Designing a nanobody against a Flavobacteriaceae sorting domain protein

The target is a secretion system C-terminal sorting domain-containing protein from Flavobacteriaceae: MLGGSTAFAQSGLRYNNEPRYANQNIEGLSIYPNPAVSNGKLYIESTKNEPKEVELYNVVGKKVFTTTVNNRELNLPYSVNAGIYIMKIKESNATATRKIVVK

The starting binder is a 124-residue nanobody: EVQLVESGGGVVQPGRSLRLSCAASGFTISDSDMHWVRQAPGKGLEWIGNIMSDGDIFYNPSLKSLVTISRDDSTNTLYLQMNSLRAEDTAIYYCARLNVDDEDDDDYDITISWGKGTLVTVSS

Predicted structure:
């Protein structure tokens, strides 16, 4: 039985009042389109525009997709259905977490 | 302190309908993205759908024709209407709050809170 358990904190989600690492943000991060389209393309840009490791989690904490983005382009597979997802992005030593809506 | 309390579960015959409620306290329900999730016996969690703070509603495509999500802001309550229930819909049903807080200068906080769930058993 789930009731505010820590089981979901490991998917890139945080409980309220958890520490933040402001120096770990990816400067100039832009992810579009949002909403995205299933089996469509996303573009992930940043000031440094370096290769990015991207993980996508569904709201229940399962990783549904992972890739390395070298040319700002990310193709969403059909397995990523409509819904809300949490994207974790790592660029060099910086990380970011973003809500992504898929239609 | 955020609390989510699901109710309305029970034993129901196949083909019948059931409406689940999720009473929220400690926050205004229309300020968050609210979700329904279920877990069938021996299975992982399955996302059912959500209603976003702006009112947009998304459903798991495999369940879209069977469920309707709604929200009553005056009672701070989230609802899940389920129709044409089948044995495979037997599960514990949870509501969840996904909150995005960007109050800090350059950081997103994404948090999720879960209810304790309500059991739905579909049995002939």
């Amino acid at each position: 039985m789930l009731g505010g358990s820590t089981a979901f904190a490991q998917s890139g989600l945080r409980y309220n009042n958890e520490p933040r690492y402001a120096n770990q943000n990816i400067e100039g991060l832009s992810i579009y389109p949002n909403p995205a389209v299933s089996n469509g393309k996303l573009y992930i840009e940043s000031t440094k525009n370096e290769p990015k490791e991207v993980e996508l989690y569904n709201v229940v904490g399962k990783k549904v997709f992972t890739t390395t983005v070298n040319n700002r382009e990310l193709n969403l597979p059909y397995s990523v259905n409509a819904g809300i997802y949490i994207m974790k992005i790592k660029e060099s030593n910086a990380t970011a977490t973003r809500k992504i809506v898929v239609k | 302190e955020v609390q989510l309390v699901e109710s309305g579960g029970g034993v129901v015959q196949p083909g019948r309908s059931l409406r689940l409620s999720c009473a929220a306290s400690g926050f205004t329900i229309s300020d968050s993205d609210m979700h329904w999730v279920r877990q069938a016996p021996g299975k992982g969690l399955e996302w059912i759908g959500n209603i976003m703070s702006d009112g947009d509603i998304f459903y798991n495509p495999s369940l879209k024709s069977l469920v309707t999500i709604s929200r009553d802001d005056s009672t701070n309550t989230l609802y899940l209407q389920m129709n044409s229930l089948r044995a495979e819909d037997t599960a514990i049903y949870y509501c969840a709050r996904l909150n995005v807080d960007d109050e800090d200068d350059d950081d997103y906080d994404i948090t999720i809170s879960w209810g304790k769930g309500t059991l739905v058993t579909v049995s002939s």

The site combines strands and loops. Target V59, V60 and I84 offer hydrophobic surface to the binder's framework, CDR1 and CDR2, while the acidic CDR3 lies along target T97, R98 and K99 and reaches target R14 and R20. Numbering runs sequentially along each chain, not by an antibody scheme.

All structures and outcomes here are computed, and none is measured. Each design makes swaps in the parent sequence, meaning the best binder so far, and is compared with it.

Q: Binder Y108 rests against target R98. Would swapping Y to E at position 108 give a stronger or a weaker candidate?

A: Neither; predicted binding is about equivalent, so the parent sequence stays. E108 keeps that contact and hydrogen-bonds to the target K99 backbone. Binder D106 gains a bond to the target G28 backbone, and binder D107 a salt bridge with target R20. The ring appears dispensable, though the added contacts bring no clear benefit.

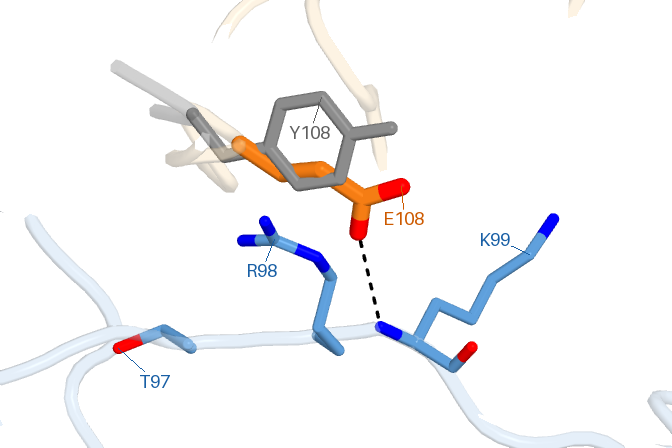
Y to E at position 108 beside target T97, R98 and K99, with the old side chain gray, the new one orange and target residues blue. Here and below, any dashes link polar atoms that lie close in one sampled model; some don't hold up in repeat predictions, and the text doesn't count them.

Q: Binder D33 touches target I84 and pairs with target K99, while binder F58 covers target G83, V101 and K103. Can a design with D to S at position 33 and F to G at position 58 out-bind the parent sequence?

A: No, it is predicted to fall far short. No reliable pose emerges. Losing a salt bridge and a broad packing surface together is a plausible cause.

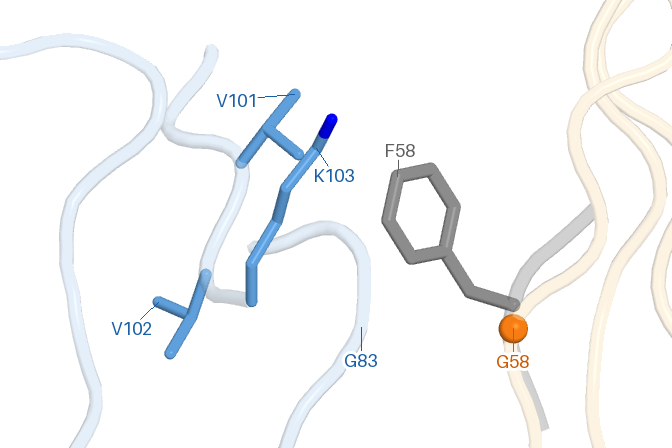
F to G at position 58, with target G83, V101 and K103.

Q: Beside binder F58, which meets target G83, V101 and K103, binder Y59 has no lasting contact. Is it true that F to W at position 58 and Y to W at position 59 would leave binding unaffected?

A: No, predicted binding drops. The pose shifts, W58 meets target A82 and K103, and binder L45 leaves target F8. Tryptophan may be too bulky at 58, although either swap could be responsible.

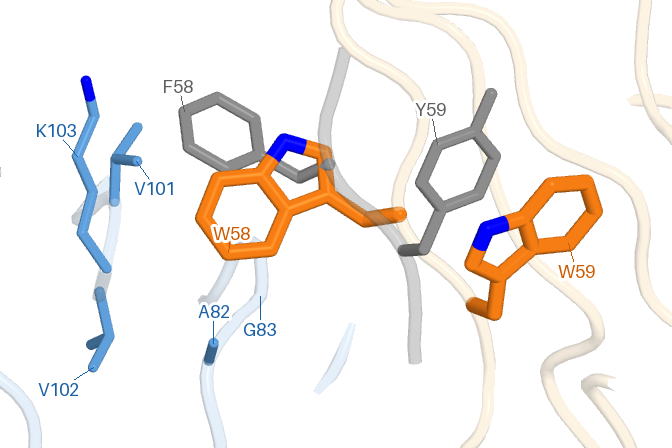
F to W at position 58 and Y to W at position 59, with target A82, G83, V101 and K103.

Q: Binder D109 forms salt bridges with target R14 and R20, and binder I112 leans on target L13. Should D to T at position 109 with I to T at position 112 be considered a downgrade?

A: Yes, a predicted downgrade. T109 only grazes target N16 and R20, and T112 holds no contact. In the shifted pose, binder I110 loses target I86 and R98. Threonine probably replaces neither the charge nor the hydrophobic bulk.

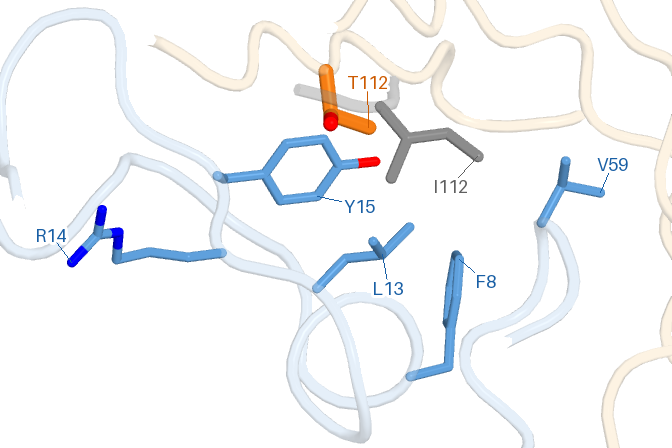
I to T at position 112, with target F8, L13 and Y15.

Q: Binder D33 contacts target I84 and K99, whereas binder D107 only brushes target R14, R20 and N25. Does D to Y at position 33 with D to S at position 107 weaken or strengthen binding?

A: It weakens predicted binding. The pose is too uncertain to read new contacts, but tyrosine cannot keep the salt bridge to target K99, which may matter.

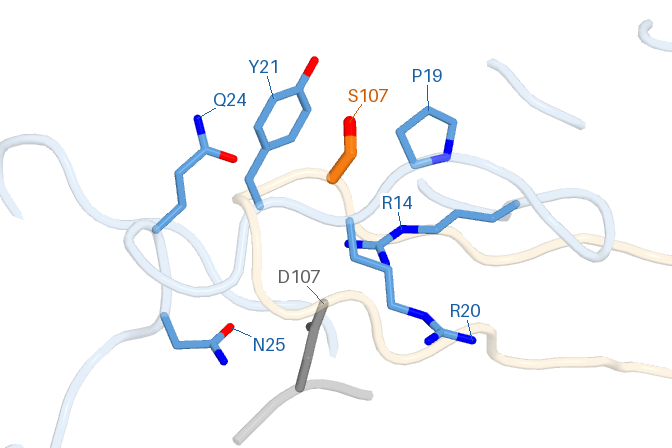
D to S at position 107, laid onto the parent sequence's pose near target R14, R20 and N25.

Q: Binder Y108 touches target R98, and binder I110 nestles among target I86, T97 and R98. Quick check on Y to R at position 108 with I to T at position 110: gain, loss, or wash?

A: A predicted loss, with no dependable pose. Arginine brings positive charge to a basic strand and threonine reduces hydrophobic surface, so either could hurt.

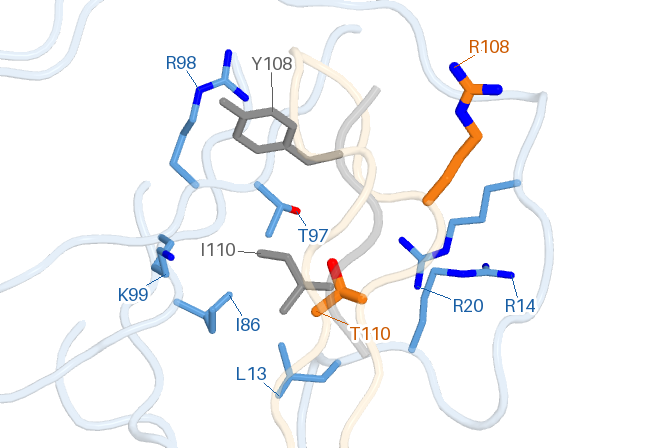
Y to R at position 108 and I to T at position 110, with target I86, T97, R98 and K99.

Q: Binder F58 lies over target G83, V101 and K103, and binder D109 pairs with target R14 and R20. Would F to N at position 58 with D to Y at position 109 make a stronger or a weaker candidate?

A: Weaker, by prediction. The binder cannot be placed with confidence, perhaps because it gives up both nonpolar packing and charge pairing.

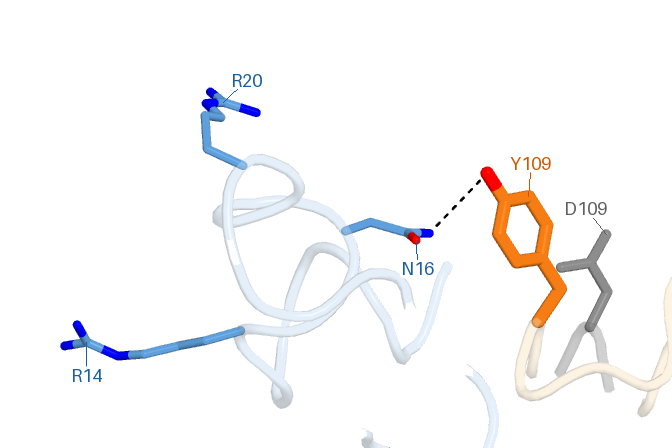
D to Y at position 109, with target R14, N16 and R20.

Q: Binder D33 sits against target I84 and pairs with target K99. Can D to Y at position 33 alone out-bind the parent sequence?

A: No, predicted binding falls far short, and no trustworthy pose appears. This isolates position 33 and suggests that a small acid suits target K99. The same swap did less harm alongside serine at binder position 107, for reasons the contacts do not reveal.

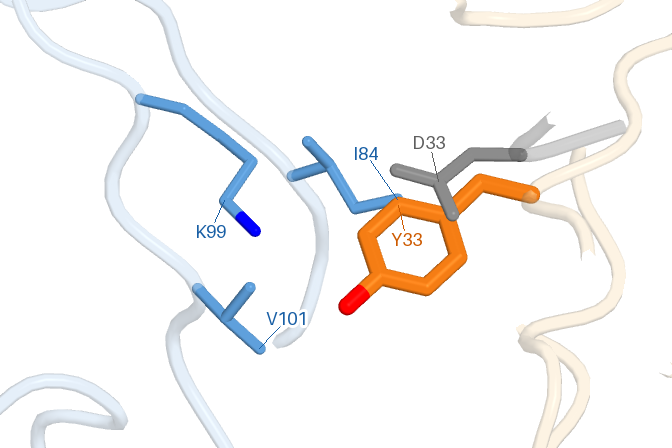
D to Y at position 33, with target I84, K99 and V101.

Q: Binder I110 fits against target I86, T97 and R98, and binder T111 against target N16. Is it true that I to R at position 110 and T to H at position 111 would leave binding unaffected?

A: No, binding is expected to drop. The binder adopts a different pose, where R110 has no stable partner and H111 just skims target T97. A long cation probably suits the isoleucine's niche poorly.

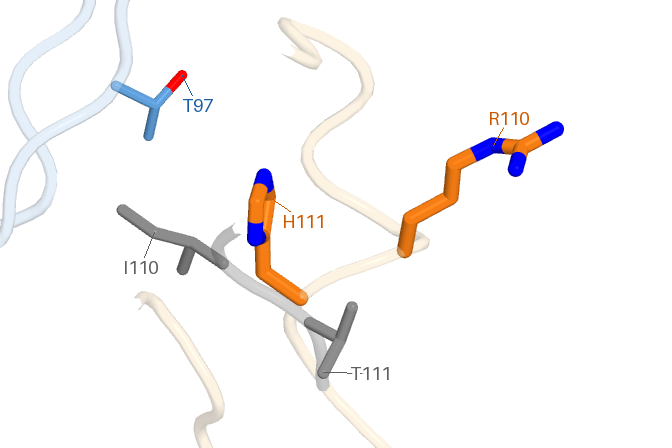
I to R at position 110 and T to H at position 111 near target T97, with the old binder laid onto the new pose.

Q: Binder F58 contacts target G83, V101 and K103, and binder Y108 contacts target R98. Should F to L at position 58 with Y to E at position 108 count as a downgrade?

A: No, a predicted upgrade, and both swaps enter the parent sequence. In a shifted pose, L58 touches only target G83. E108 keeps target R98, pairs backbone to backbone with target T97 and hydrogen-bonds to the target K99 backbone, while binder D107 bridges to target R20. Since E108 alone was about neutral, leucine appears to make the difference in this setting, perhaps by letting the binder settle along the strand.

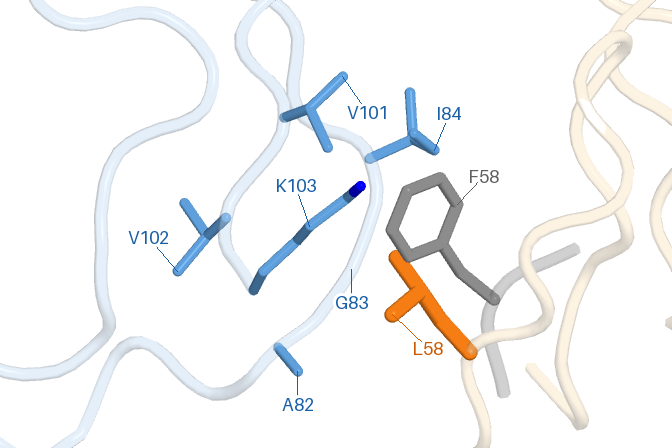
F to L at position 58, with target G83, I84, V101 and K103.

Q: Binder S32 has no consistent contact, and binder D106 scarcely reaches target N25 and R98. Does S to D at position 32 with D to Y at position 106 weaken or strengthen binding?

A: It strengthens modelled binding, and both swaps carry forward. Y106 lies against target N25 and makes a backbone hydrogen bond to target R98, while D32 remains unengaged. The ring's added surface is a likely contributor, though a longer-range charge effect from D32 is possible.

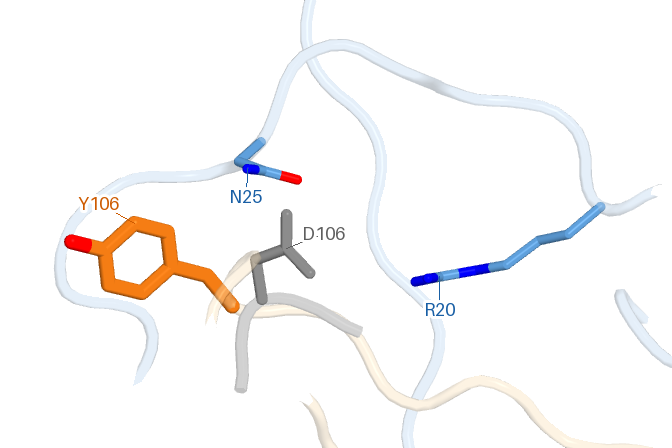
D to Y at position 106, with target R20 and N25.

Q: Binder H35 touches target V59 and I84. Binder D107 now bridges to target R20 and R98, touches target A96 and hydrogen-bonds to the target T97 backbone. H to Y at position 35 with D to L at position 107: gain, loss, or wash?

A: A large predicted loss. Y35 keeps the histidine's partners, but L107 trades the whole network for contact with target N25. That makes the missing carboxylate the likelier cause.

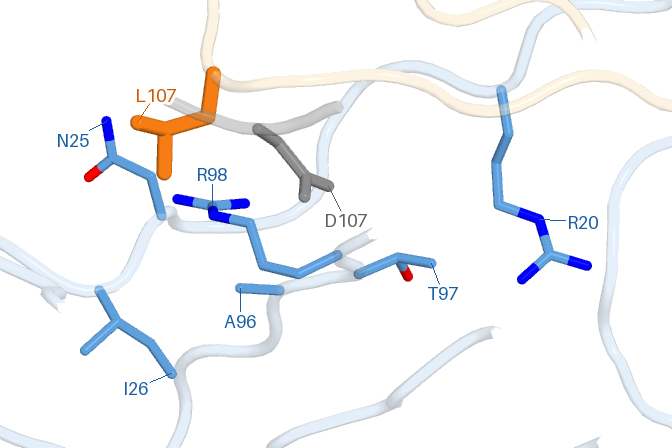
D to L at position 107, with target R20, N25, T97 and R98.

Q: Binder E103 makes no persistent target contact. Would E to V at position 103 give a stronger or a weaker candidate?

A: Stronger, by prediction, and the swap is kept. V103 rests on target R20, binder D104 hydrogen-bonds to target N25, and binder Y106 moves from target N25 to G28 and L29. Binder D107 loses its bridge to target R98. Arginine offers packing surface as well as charge, and valine may use it to seat the loop.

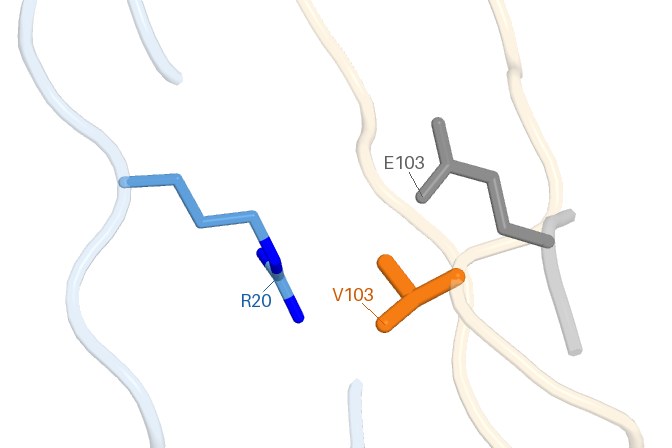
E to V at position 103, with target R20.

Q: Binder D107 engages target R20, N23, A96 and T97, and binder D109 pairs with target R14 and R20. Can D to I at position 107 with D to E at position 109 out-bind the parent sequence?

A: No, it is predicted to fall far short. The pose moves, leaving I107 with faint contact to target R98 and E109 with faint contact to target N16. Binder E108 loses its backbone pairing with target T97. Keeping an acid at 109 is apparently not enough to hold this loop.

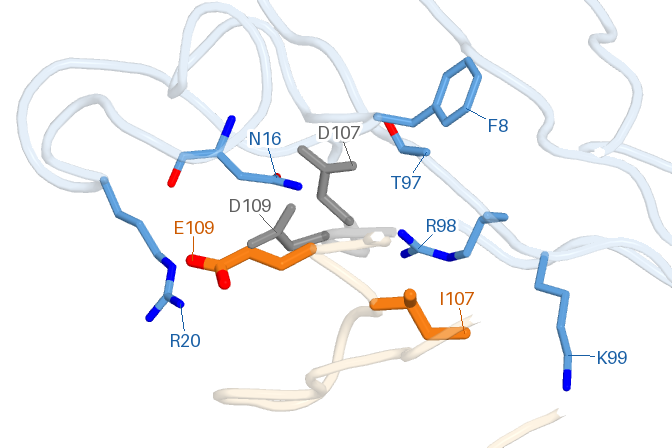
D to I at position 107 and D to E at position 109 near target N16, R20 and R98, with the old binder laid onto the new pose.

Q: Binder E108 runs along target T97, R98 and K99, and binder T111 now touches target R14. Is it true that E to D at position 108 and T to Y at position 111 would leave binding unaffected?

A: No, computed binding drops sharply. Both positions keep their partners, so their own contacts do not explain it. Elsewhere, binder D104 loses target N25, and binder Y106 slips from target G28 and L29 back to N25, suggesting a less favorable loop arrangement.

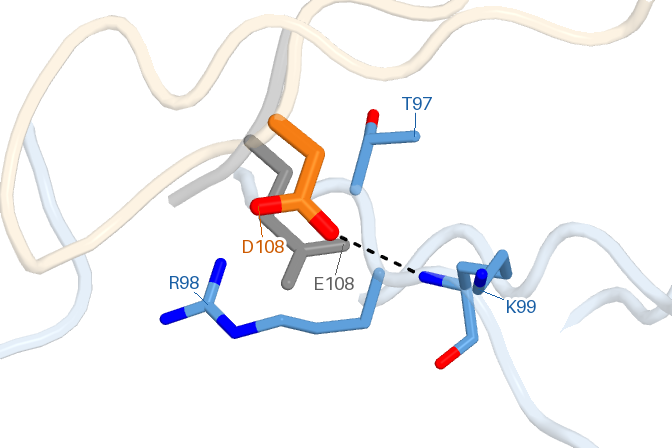
E to D at position 108, with target T97, R98 and K99.

Q: Binder D104 hydrogen-bonds to target N25, and binder E108 contacts target T97, R98 and K99. Is D to N at position 104 with E to Q at position 108 a downgrade?

A: No, a predicted upgrade, and this becomes the parent sequence. The contacts are unchanged and leave the gain unexplained. Neither acid formed a salt bridge with the target, so amides may preserve the hydrogen bonds while easing repulsion within an acidic loop.

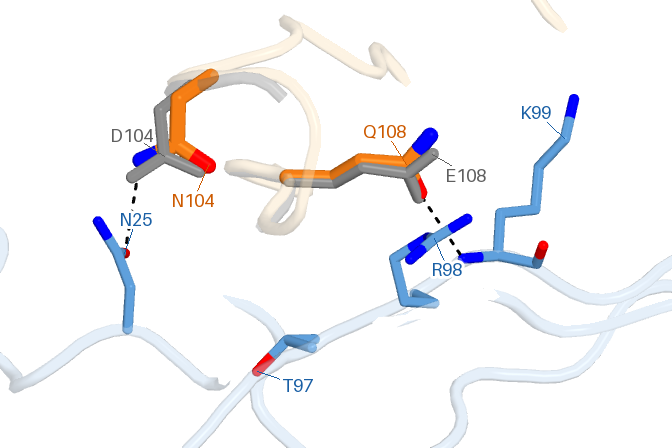
D to N at position 104 and E to Q at position 108, with target N25, T97, R98 and K99.

Q: Binder L58 sits on target G83, and binder D107 engages target R20, N23, A96 and T97. Does L to D at position 58 with D to S at position 107 weaken or strengthen binding?

A: It weakens predicted binding. D58 keeps target G83 and adds a salt bridge with target K103, but S107 merely grazes target N25. The new bridge probably cannot repay the lost network.

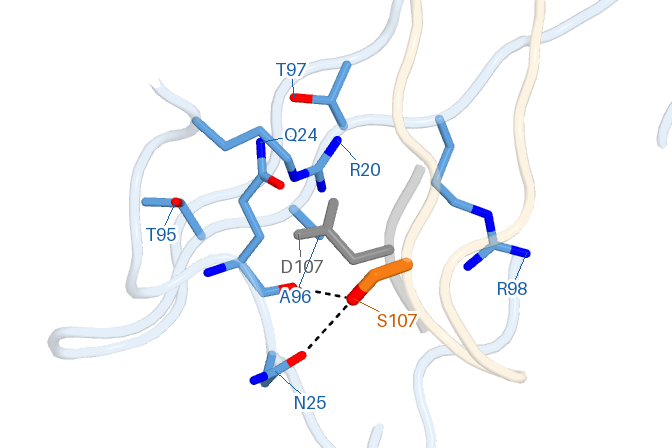
D to S at position 107, with target R20, N25, A96 and T97.

Q: Binder L58 touches target G83, and binder N104 hydrogen-bonds to target N25. Quick check on L to Q at position 58 with N to F at position 104: gain, loss, or wash?

A: A modelled loss. Q58 adds a hydrogen bond to the target V102 backbone, and F104 spreads over target P19, R20 and Y21. However, binder D107 loses its bond to target N23, binder D109 its packing against target R20, and binder I110 its contact with target L13. The ring may gain surface at its neighbors' expense.

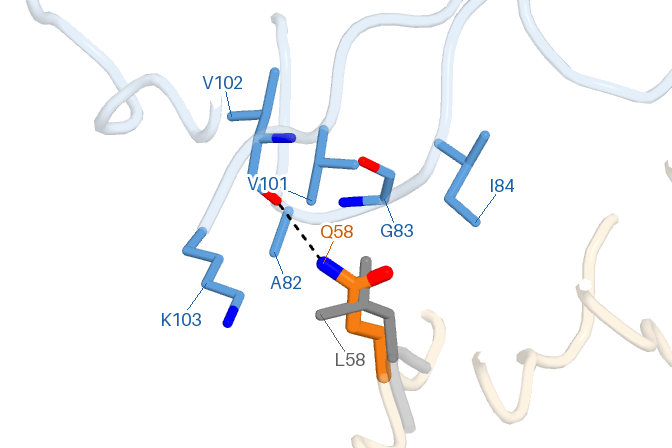
L to Q at position 58, with target G83, V102 and K103.

Q: Binder D107 holds target R20, N23, A96 and T97, and binder T111 leans on target R14. Would D to M at position 107 with T to I at position 111 make a stronger or a weaker candidate?

A: Weaker, by prediction. I111 retains target R14, but M107 only brushes target N23, N25 and R98. Binder W47 and Y106 also lose target V59 and L29, respectively. Methionine's inability to replace the aspartate's polar bonds is the likely reason.

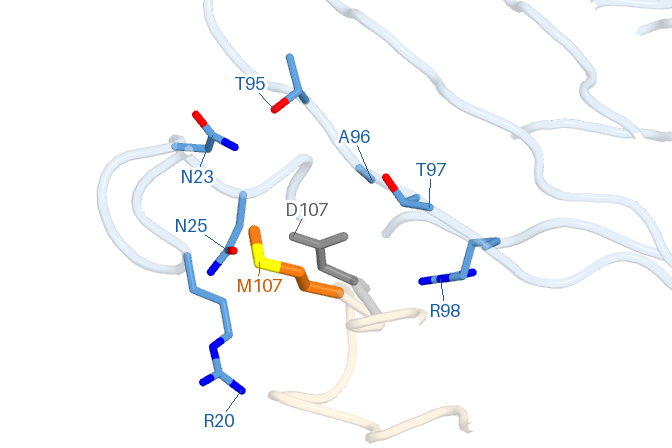
D to M at position 107, with target R20, N23, N25 and R98.

The best design overall is predicted to bind far better than the start. Its net swaps are S to D at position 32, F to L at position 58, E to V at position 103, D to N at position 104, D to Y at position 106 and Y to Q at position 108.

Its sequence is: EVQLVESGGGVVQPGRSLRLSCAASGFTISDDDMHWVRQAPGKGLEWIGNIMSDGDILYNPSLKSLVTISRDDSTNTLYLQMNSLRAEDTAIYYCARLNVDDVNDYDQDITISWGKGTLVTVSS

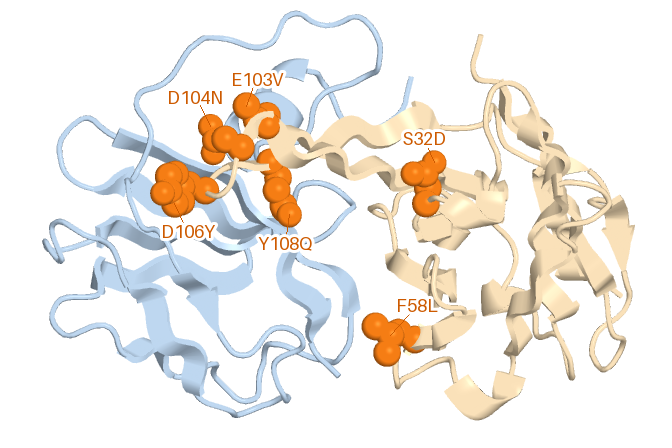
The final complex, with the target pale blue, the binder pale orange and side chains that differ from the start as orange spheres.

Against this target, the predictions favor short acids placed at particular basic residues: binder D33 at target K99, binder D109 at target R14 and R20, and binder D107 at target R20. Only D33 is tested alone, but once D107 has formed its network, every design that replaces it fares worse.

They also favor hydrophobic packing. Binder I110 and I112 cover target L13, with I110 also reaching target I86, while binder H35, V37, L45, W47 and M52 meet the patch around target V59, V60 and I84. Leucine fares best of the residues tried at binder position 58, valine at 103 suits target R20, and tyrosine at 106 reaches target E27 to L29. At binder positions 104 and 108, neutral amides are favored as a pair, keeping hydrogen bonds to target N25 and the target T97 to K99 strand.

The predictions argue against removing the paired aspartates, making binder positions 110 or 112 polar, or combining a shorter acid at 108 with a bulky ring at 111. They also caution against gaining new contacts at the cost of those that already hold CDR3 in place.